# Shaping a minibinder against a HIT domain-containing protein

The starting design is a 63-residue minibinder that lays a helix across its target, a HIT domain-containing protein from Verrucomicrobiota, and pairs a strand with one of the target's own.

Target sequence: MNELGGWLESLWAPWRIEYLERERKVDFLREAAEATNDSEHFVVCRRKNAFLMMNLYPYAPGHLMVVPYRRVSRLAELASGEKLELVDLASYAERLLEEVVNAEGFNIGWNVGAAAGAGVTDYLHLHIVPRWSGDHNFMTVLGGARVIPAGLTPLYEKLRAATERISFSA

Starting design: MTPEEAFQEAKRIAERMVERMRSLGFVARVVVVNGDEELDEFLRTMNPNPILQIVVRNDKDLR

Backbone model:
């Protein structure tokens, strides 16, 4: 059942796959990209080539994703301007999370391919996971227990309000 | 570490996170679910729950 990889990935991946099941969830990243109502899709802000949204299946409170509008599966498929904007949005996400959840650090990166634990393998999305001193790395839960944030609306509302105070360009 | 010890440690982690979220002004709580069926039921009924919840799944029945 859990053959390889870290036990943290084993503890998170099975339930995340269940909630990403194709029959009940179409392509939530594409739906968010095409949405006309950002709040229904937890989109925090939009730029020319990419947008910032909350992860619906977060590893920690405030887990955000930067998603390019073009659906690509590999980093080499992105144009240089797209790559720059993804990183700029990640930097913006850091500032929003510092304000809203007093984040003290971040794990930022991609899961490319199923072997890396990607639940959606054909659409790159950059993860920004906030961290705090003494949080004991949500990712290190051992044995038969998991910690799963839920009830995302209050956090979304604070993030949207923060975008009104914190400029992307500053 | 035994499964019970792992569960208690996960609860402590969740409690500290809830304390942090409350200090930031969120209404938050820890929720314990026993096994996959209770987790699935919780997730089906949590929307439109406006409260930030840190769910701790007790998997000691995983066999």
């Amino acid at each position: 059942m859990n053959e390889l990889g870290g036990w943290l990935e084993s503890l998170w991946a099975p339930w995340r796959i269940e909630y990403l099941e194709r029959e009940r969830k179409v392509d939530f990243l594409r739906e968010a990209a095409e949405a006309t109502n950002d709040s229904e899709h937890f989109v925090v802000c939009r730029r020319k080539n990419a947008f910032l949204m909350m992860n619906l299946y977060p590893y920690a409170p405030g887990h955000l994703m930067v998603v390019p509008y073009r659906r690509v599966s590999r980093l080499a498929e992105l144009a240089s301007g797209e790559k720059l904007e993804l990183v700029d949005l990640a930097s913006y996400a850091e500032r929003l999370l510092e304000e809203v959840v007093n984040a003290e650090g971040f794990n930022i990166g991609w899961n490319v391919g199923a072997a890396a634990g990607a639940g959606v393998t054909d659409y790159l999305h950059l993860h920004i996971v906030p961290r705090w001193s003494g949080d004991h790395n949500f990712m290190t839960v051992l044995g038969g227990a998991r910690v799963i944030p839920a009830g995302l609306t209050p956090l979304y509302e604070k993030l949207r309000a923060a975008t009104e105070r914190i400029s992307f360009s500053a | 570490m035994t499964p019970e010890e792992a569960f208690q440690e996960a609860k402590r982690i969740a409690e500290r996170m809830v304390e942090r979220m409350r200090s930031l002004g969120f209404v938050a709580r820890v929720v314990v679910v026993n096994g996959d069926e209770e987790l699935d039921e919780f997730l089906r009924t949590m929307n439109p729950n406006p409260i930030l919840q840190i769910v701790v799944r007790n998997d000691k029945d995983l066999r």

Binder helix 1 covers target Pro61, Trp132, His136, Phe138 and Val147. Binder strand 2 makes backbone hydrogen bonds with target Arg146, Ile148 and Ala150, while helix 2 leans on the latter two and on target Trp15 and Tyr19.

All structures and outcomes here are computed, and none has been confirmed by experiment. Each new design is built from, and compared with, the best design so far.

## F26L and L39E

Q: Binder Phe26 rests against target Val101, Pro154, Leu155 and Lys158, and Leu39 against target Ile148. What do F26L and L39E do?

A: The design ranks far lower and is set aside. It cannot be placed reliably, so its contacts are unknown. Shrinking one hydrophobic side chain and charging another could both hurt.

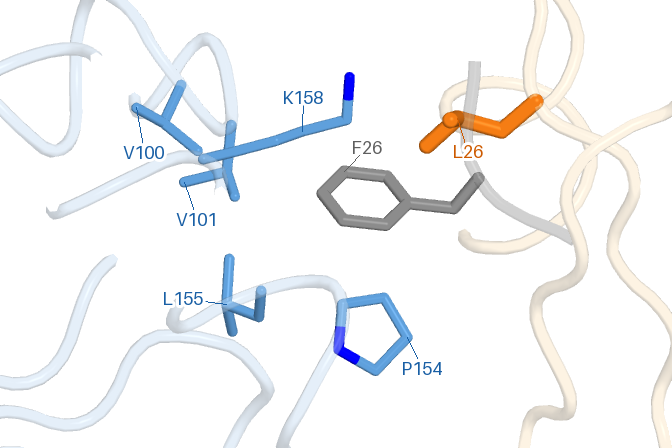
F26L, laid onto the earlier pose near target Val101, Pro154, Leu155 and Lys158, with the old side chain gray, the new one orange and target residues blue. Throughout, dashed lines are the polar contacts of just the one model drawn; the description keeps to bonds found in a majority of the models.

## V55I and L62R

Q: Binder Val55 pairs with and packs against target Ile148, while Leu62 has no lasting contact. How do V55I and L62R fare?

A: They come out ahead in the prediction and are carried forward. Ile55 keeps the pairing and also reaches target Ala150, while Arg62 finds no steady partner. Isoleucine, branched like valine but larger, plausibly covers more hydrophobic surface while still suiting a strand.

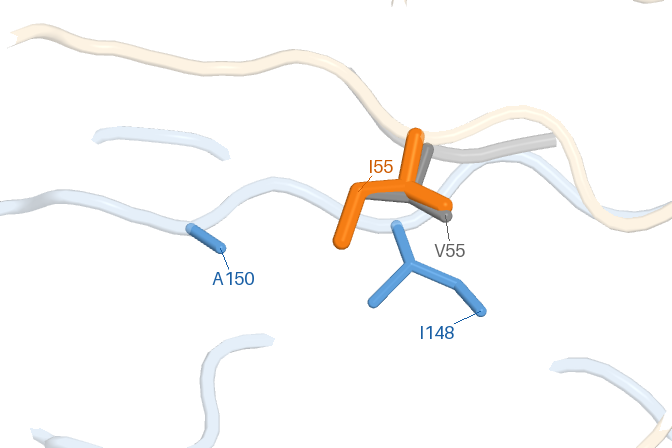
V55I with target Ile148 and Ala150.

## M1L and F7Y

Q: Binder Met1 now has no steady contact, and Phe7 lies on target Ala145. What follows from M1L and F7Y?

A: Predicted affinity decreases, and neither is kept. Leu1 remains unengaged, and Tyr7 only grazes target Ala145. The added hydroxyl may suit this small nonpolar spot poorly.

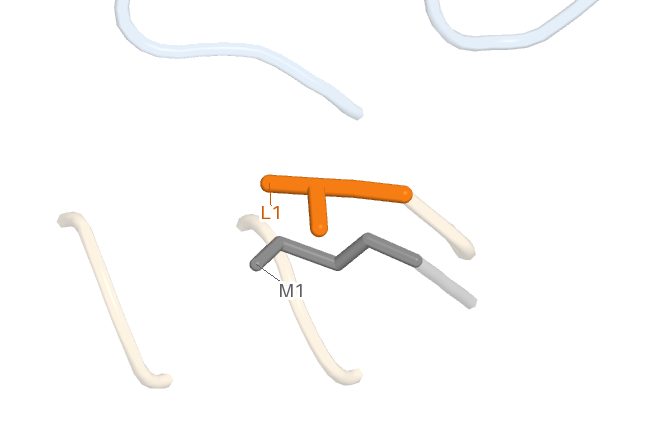
M1L, with the old binder laid onto the new pose and no target residue close enough to draw.

## A6I and R57E

Q: Binder Ala6 skims target Val141, Gly144 and Ala145. Arg57 pairs with target Arg146, putting positive charges close together. What about A6I with R57E?

A: The design ranks lower and is dropped. Glu57 forms a salt bridge with target Arg146, and Ile6 packs on target Gly144 and Ala145, but binder Asp59 loses its backbone hydrogen bond to Gly144. That loss may outweigh the new charge pair.

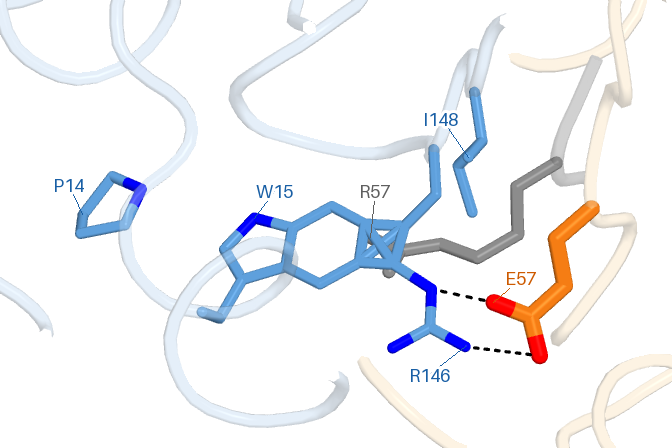
R57E with target Pro14, Trp15, Arg146 and Ile148.

## I13M and L39I

Q: Binder Ile13 touches target Asn137 and Phe138, and Leu39 touches target Ile148. How do I13M and L39I compare?

A: They are predicted to be damaging and are discarded. No dependable pose emerges to explain why. Both remain hydrophobic, so side-chain shape may matter at one or both sites.

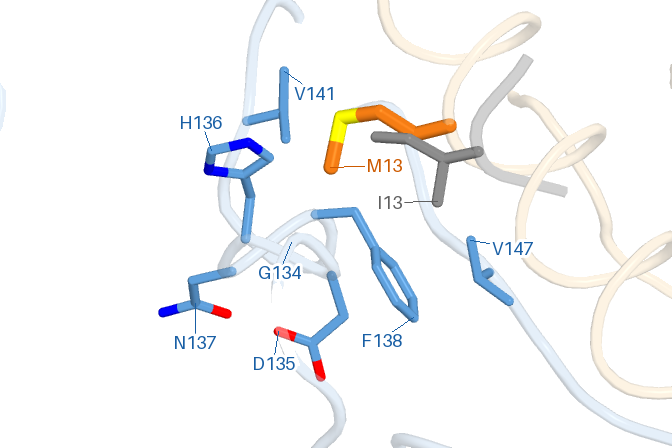
I13M with target His136, Asn137, Phe138 and Val147.

## Q53Y, I54M and D59T

Q: Binder Gln53 pairs with target Ala150, Ile54 touches target Pro149, and Asp59 bonds to target Gly144 and Arg146. What do Q53Y, I54M and D59T bring?

A: Predicted affinity increases, and all three are retained. Tyr53 adds packing on target Ala150, and Met54 spans target Pro61, Val147 and Pro149. Thr59 still touches Gly144 but gives up the salt bridge to Arg146. Broader nonpolar coverage along the strand probably outweighs that loss.

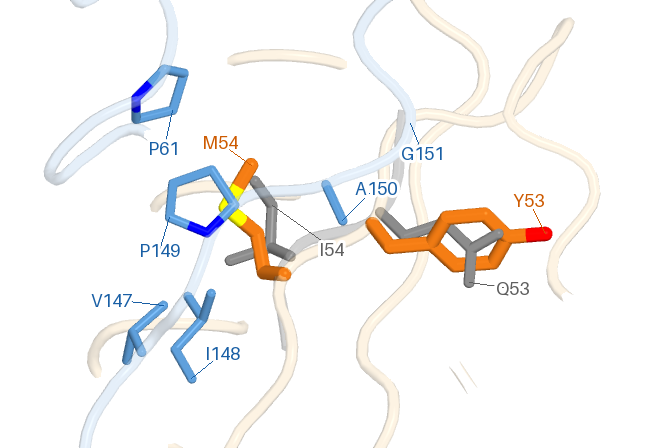
I54M and Q53Y with target Pro61, Val147, Pro149 and Ala150.

## P48K and R57Y

Q: Binder Pro48 brushes the target from Gly151 to Pro154, and Arg57 pairs with the backbone of target Arg146. Where do P48K and R57Y lead?

A: This design ranks higher and becomes the best design so far. Lys48 has no steady contact, while Tyr57 keeps the pairing and packs on target Ile148. An uncharged ring plausibly suits a site flanked by a positive charge and a hydrophobic side chain.

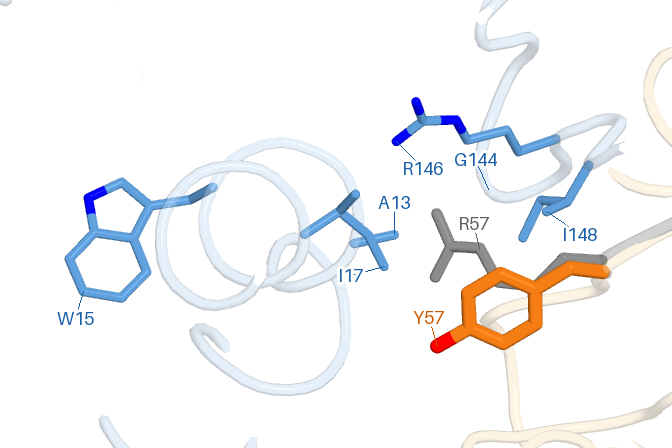
R57Y with target Trp15, Arg146 and Ile148.

## D36N and K60Y

Q: Binder Asp36 has no regular partner, and Lys60 just reaches target Gly144. What happens with D36N and K60Y?

A: They are predicted to be tolerated, ranking about level, and are not adopted. Asn36 stays free, while Tyr60 packs on target Gly144 and hydrogen-bonds to its backbone. The new contact brings no evident net gain.

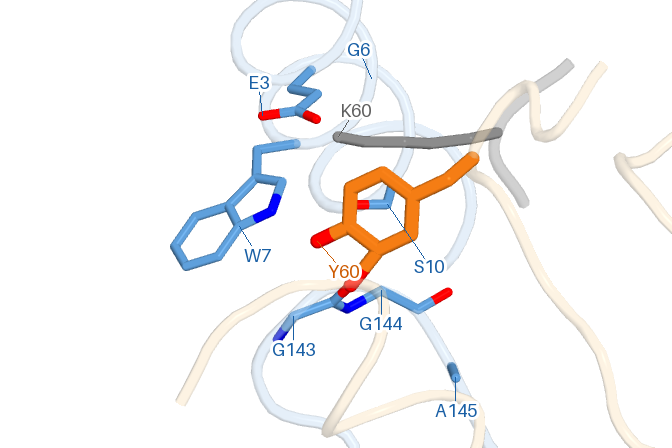
K60Y with target Trp7, Gly143, Gly144 and Ala145.

## I13T and L39G

Q: Binder Ile13 sits against target Asn137, Phe138 and Val147, while Leu39 now only grazes target Ile148. What is the effect of I13T and L39G?

A: The pair is predicted to destabilize the complex greatly and is rejected. The binder shifts, Thr13 meets target His136 and Phe138 but not Val147, and Gly39 has no steady contact. Both remove hydrophobic bulk, and glycine may also loosen helix 2.

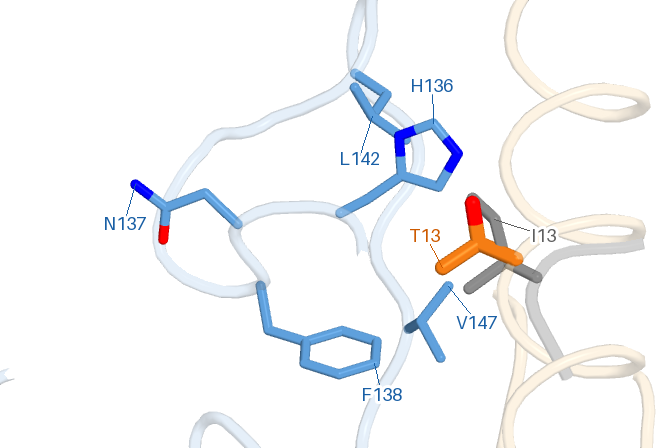
I13T with target His136, Asn137, Phe138 and Val147.

## F26Y, L52T and I55L

Q: Binder Phe26 contacts target Val101, Pro154, Leu155 and Lys158. Leu52 skims target Pro61 and the stretch around Gly151, and Ile55 covers target Ile148 and Ala150. How do F26Y, L52T and I55L perform?

A: They come out behind in the prediction and go no further. Tyr26 hydrogen-bonds to the backbone of target Val100 but leaves Val101, Thr52 no longer skims Pro61, and Leu55 keeps the same partners. Small losses of nonpolar fit may add up.

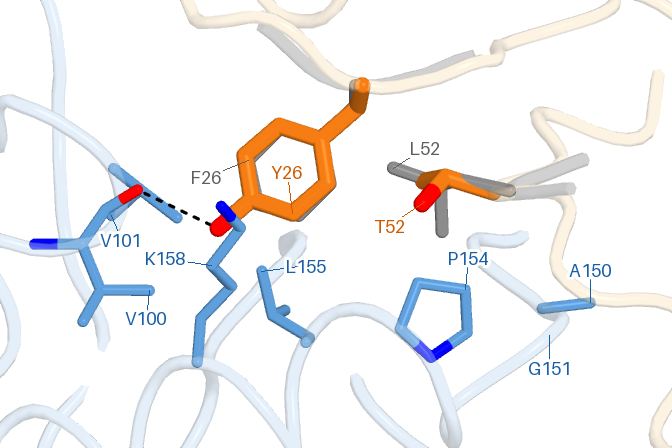
F26Y and L52T with target Val100, Val101, Gly151 and Pro154.

## A6I, M54W and Y57K

Q: Binder Ala6 touches target Leu142, Met54 spans target Pro61, Val147 and Pro149, and Tyr57 pairs with target Arg146 and lies on Ile148. What comes of A6I, M54W and Y57K?

A: Predicted affinity decreases sharply, so none is kept. The pose moves, and Ile6 only brushes target Gly143 and Ala145. Trp54 loses Pro149, and Lys57 trades Ile148 for a like-charge encounter with Arg146. Crowding and repulsion are both plausible causes.

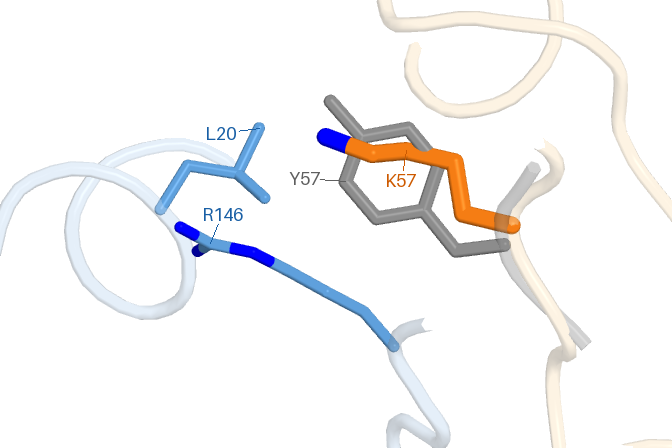
Y57K with target Leu20 and Arg146, the old binder laid onto the new pose.

## P3V and M46E

Q: Binder Pro3 has no lasting contact, while Met46 rests on target Ala150 and Gly151. What do P3V and M46E change?

A: The design ranks lower and is set aside. Val3 faintly touches target Met1 and Gly143, and Glu46 holds no steady contact. A carboxylate is probably a poor cover for this uncharged patch.

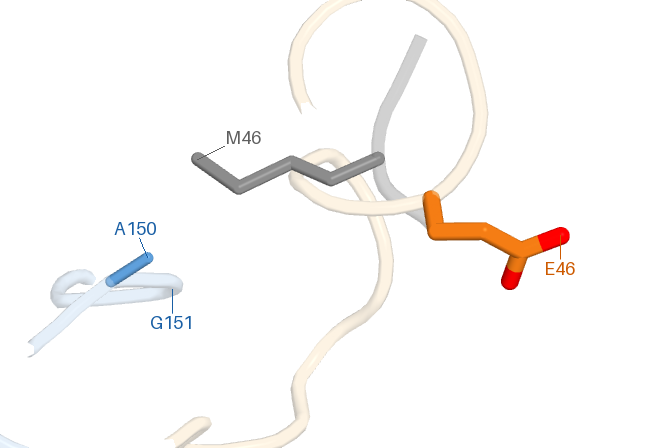
M46E with target Ala150 and Gly151.

## L43G and Y53M

Q: Binder Leu43 grazes target Ala150, and Tyr53 both pairs with and packs on that residue. How do L43G and Y53M turn out?

A: They are predicted to be severely damaging and are dropped. Without a reliable pose the cause is uncertain, but glycine could weaken helix 2, and methionine lacks the ring's broad face.

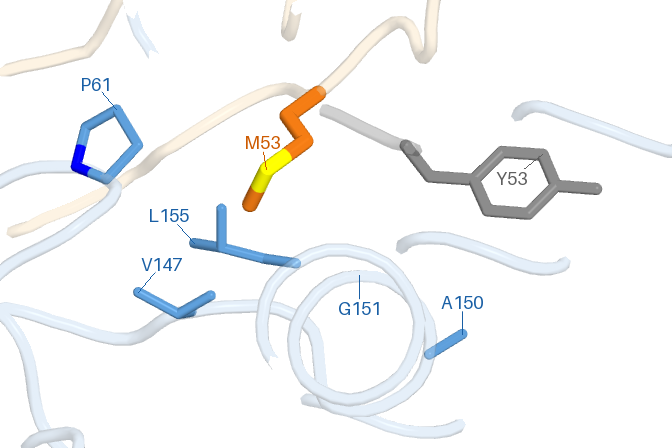
Y53M with target Pro61, Val147, Ala150, Gly151 and Leu155.

## A10G and K60I

Q: Binder Ala10 lightly touches target Leu142, Ala145 and Val147, and Lys60 skims target Gly144. What results from A10G and K60I?

A: The pair is predicted to destabilize the complex and is not retained. Gly10 grazes only Val147. Ile60 packs on Gly144, but binder Thr59 stops doing so, and binder Ile13 loses Val147. Glycine may make helix 1 a less steady support.

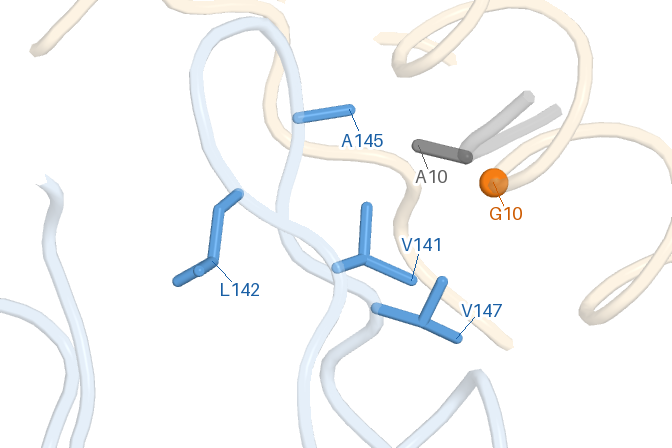
A10G with target Val141, Leu142, Ala145 and Val147.

## R20A and V56I

Q: Binder Arg20 lies on target Trp132 and hydrogen-bonds to the backbone of target Ser133, while Val56 brushes target Arg146. How do R20A and V56I rank?

A: They rank lower and are discarded. Ala20 loses both interactions, and Ile56 still only brushes Arg146. The likelier cost is the arginine, which can rest on an aromatic ring while donating a hydrogen bond.

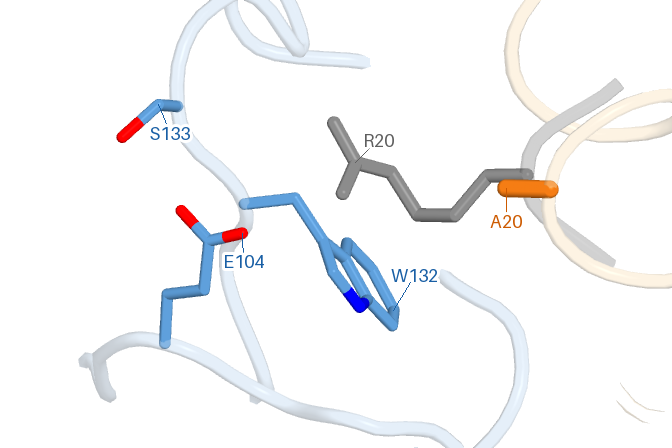
R20A with target Glu104, Trp132 and Ser133.

## F7V and T59D

Q: Binder Phe7 now only grazes target Ala145, and Thr59 packs on and hydrogen-bonds to target Gly144. What follows from F7V and T59D?

A: The pair is predicted to be advantageous and is carried forward. Asp59 keeps the backbone pairing with Gly144 and restores the salt bridge to target Arg146. Val7 still grazes Ala145, while binder Met1 and Ala6 settle on target Thr140. Either the charge pair or this resettling could explain the gain, and the earlier D59T may simply have ridden along with its companions.

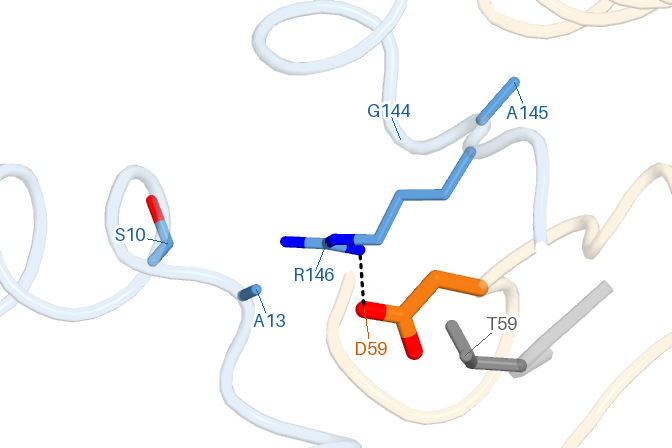
T59D with target Gly144, Ala145 and Arg146.

## L24V and Y57N

Q: Binder Leu24 contacts target Val101 and Asn102, and Tyr57 covers target Arg146 and Ile148. What do L24V and Y57N do?

A: The design comes out behind in the prediction and is dropped. Val24 reaches only Val101, and Asn57 keeps just the backbone pairing with Arg146. The shorter side chains probably leave too much surface uncovered.

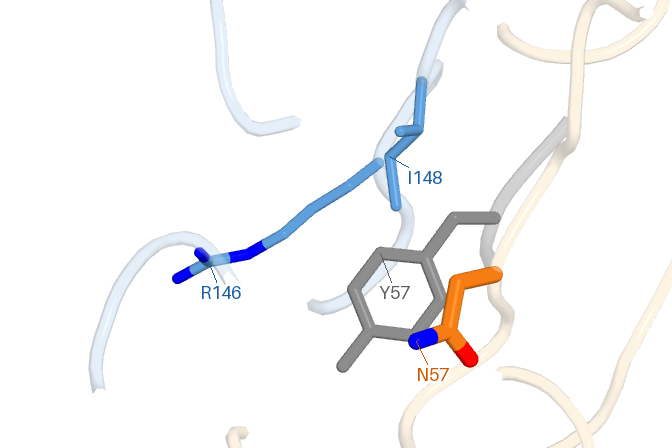
Y57N with target Arg146 and Ile148.

## L39S, I51W and D59L

Q: Binder Leu39 skims target Ile148, Ile51 skims target Ala150, Gly151 and Pro154, and Asp59 bonds to target Gly144 and Arg146. How do L39S, I51W and D59L fare?

A: Predicted affinity decreases steeply, and none is kept. The binder shifts, Ser39 loses contact, and Trp51 gains none. Leu59 holds Gly144 and touches target Pro14 but cannot form the salt bridge. Since Thr59 lacked that bridge in a higher-ranking design, losing Leu39, perhaps a support for the binder's fold, may matter too.

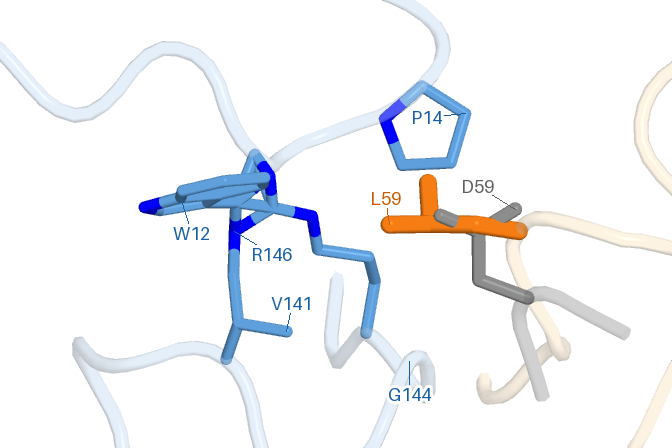
D59L with target Pro14, Gly144 and Arg146.

## The final design

The overall best is the design produced by F7V and T59D, which ranks far higher than the start and has a confidently predicted interface. It carries F7V, P48K, Q53Y, I54M, V55I, R57Y and L62R, with position 59 back at aspartate.

Final sequence: MTPEEAVQEAKRIAERMVERMRSLGFVARVVVVNGDEELDEFLRTMNKNPILYMIVYNDKDRR

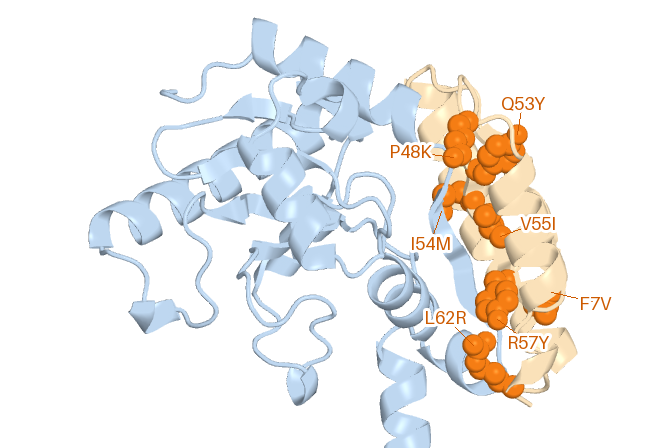
The final complex, with the target pale blue, the binder pale orange and side chains that differ from the start as orange spheres.

## What this target wants

Substitutions always came in groups, so preferences at single positions are inferences. The predictions favor a binder strand paired with target Arg146, Ile148 and Ala150 and lined with substantial uncharged side chains: Tyr53, flexible Met54, branched Ile55 and Tyr57. Just beyond it, they favor binder Asp59, which holds target Gly144 and complements Arg146.

Elsewhere on the binder, they favor hydrophobic Ile13 against target Val147, long Arg20 across target Trp132, Leu24 at target Val101, aromatic Phe26 by target Pro154 and Leu155, and nonpolar Met46 on target Ala150. Binder Leu39 appears worth keeping despite its light contact, since every design replacing it ranks lower.

The predictions disfavor glycine in the binder's helices, charge at binder positions 46 and 57, and tryptophan at 54. A new hydrogen bond or salt bridge does not by itself raise predicted affinity, especially when existing packing or backbone pairing is lost.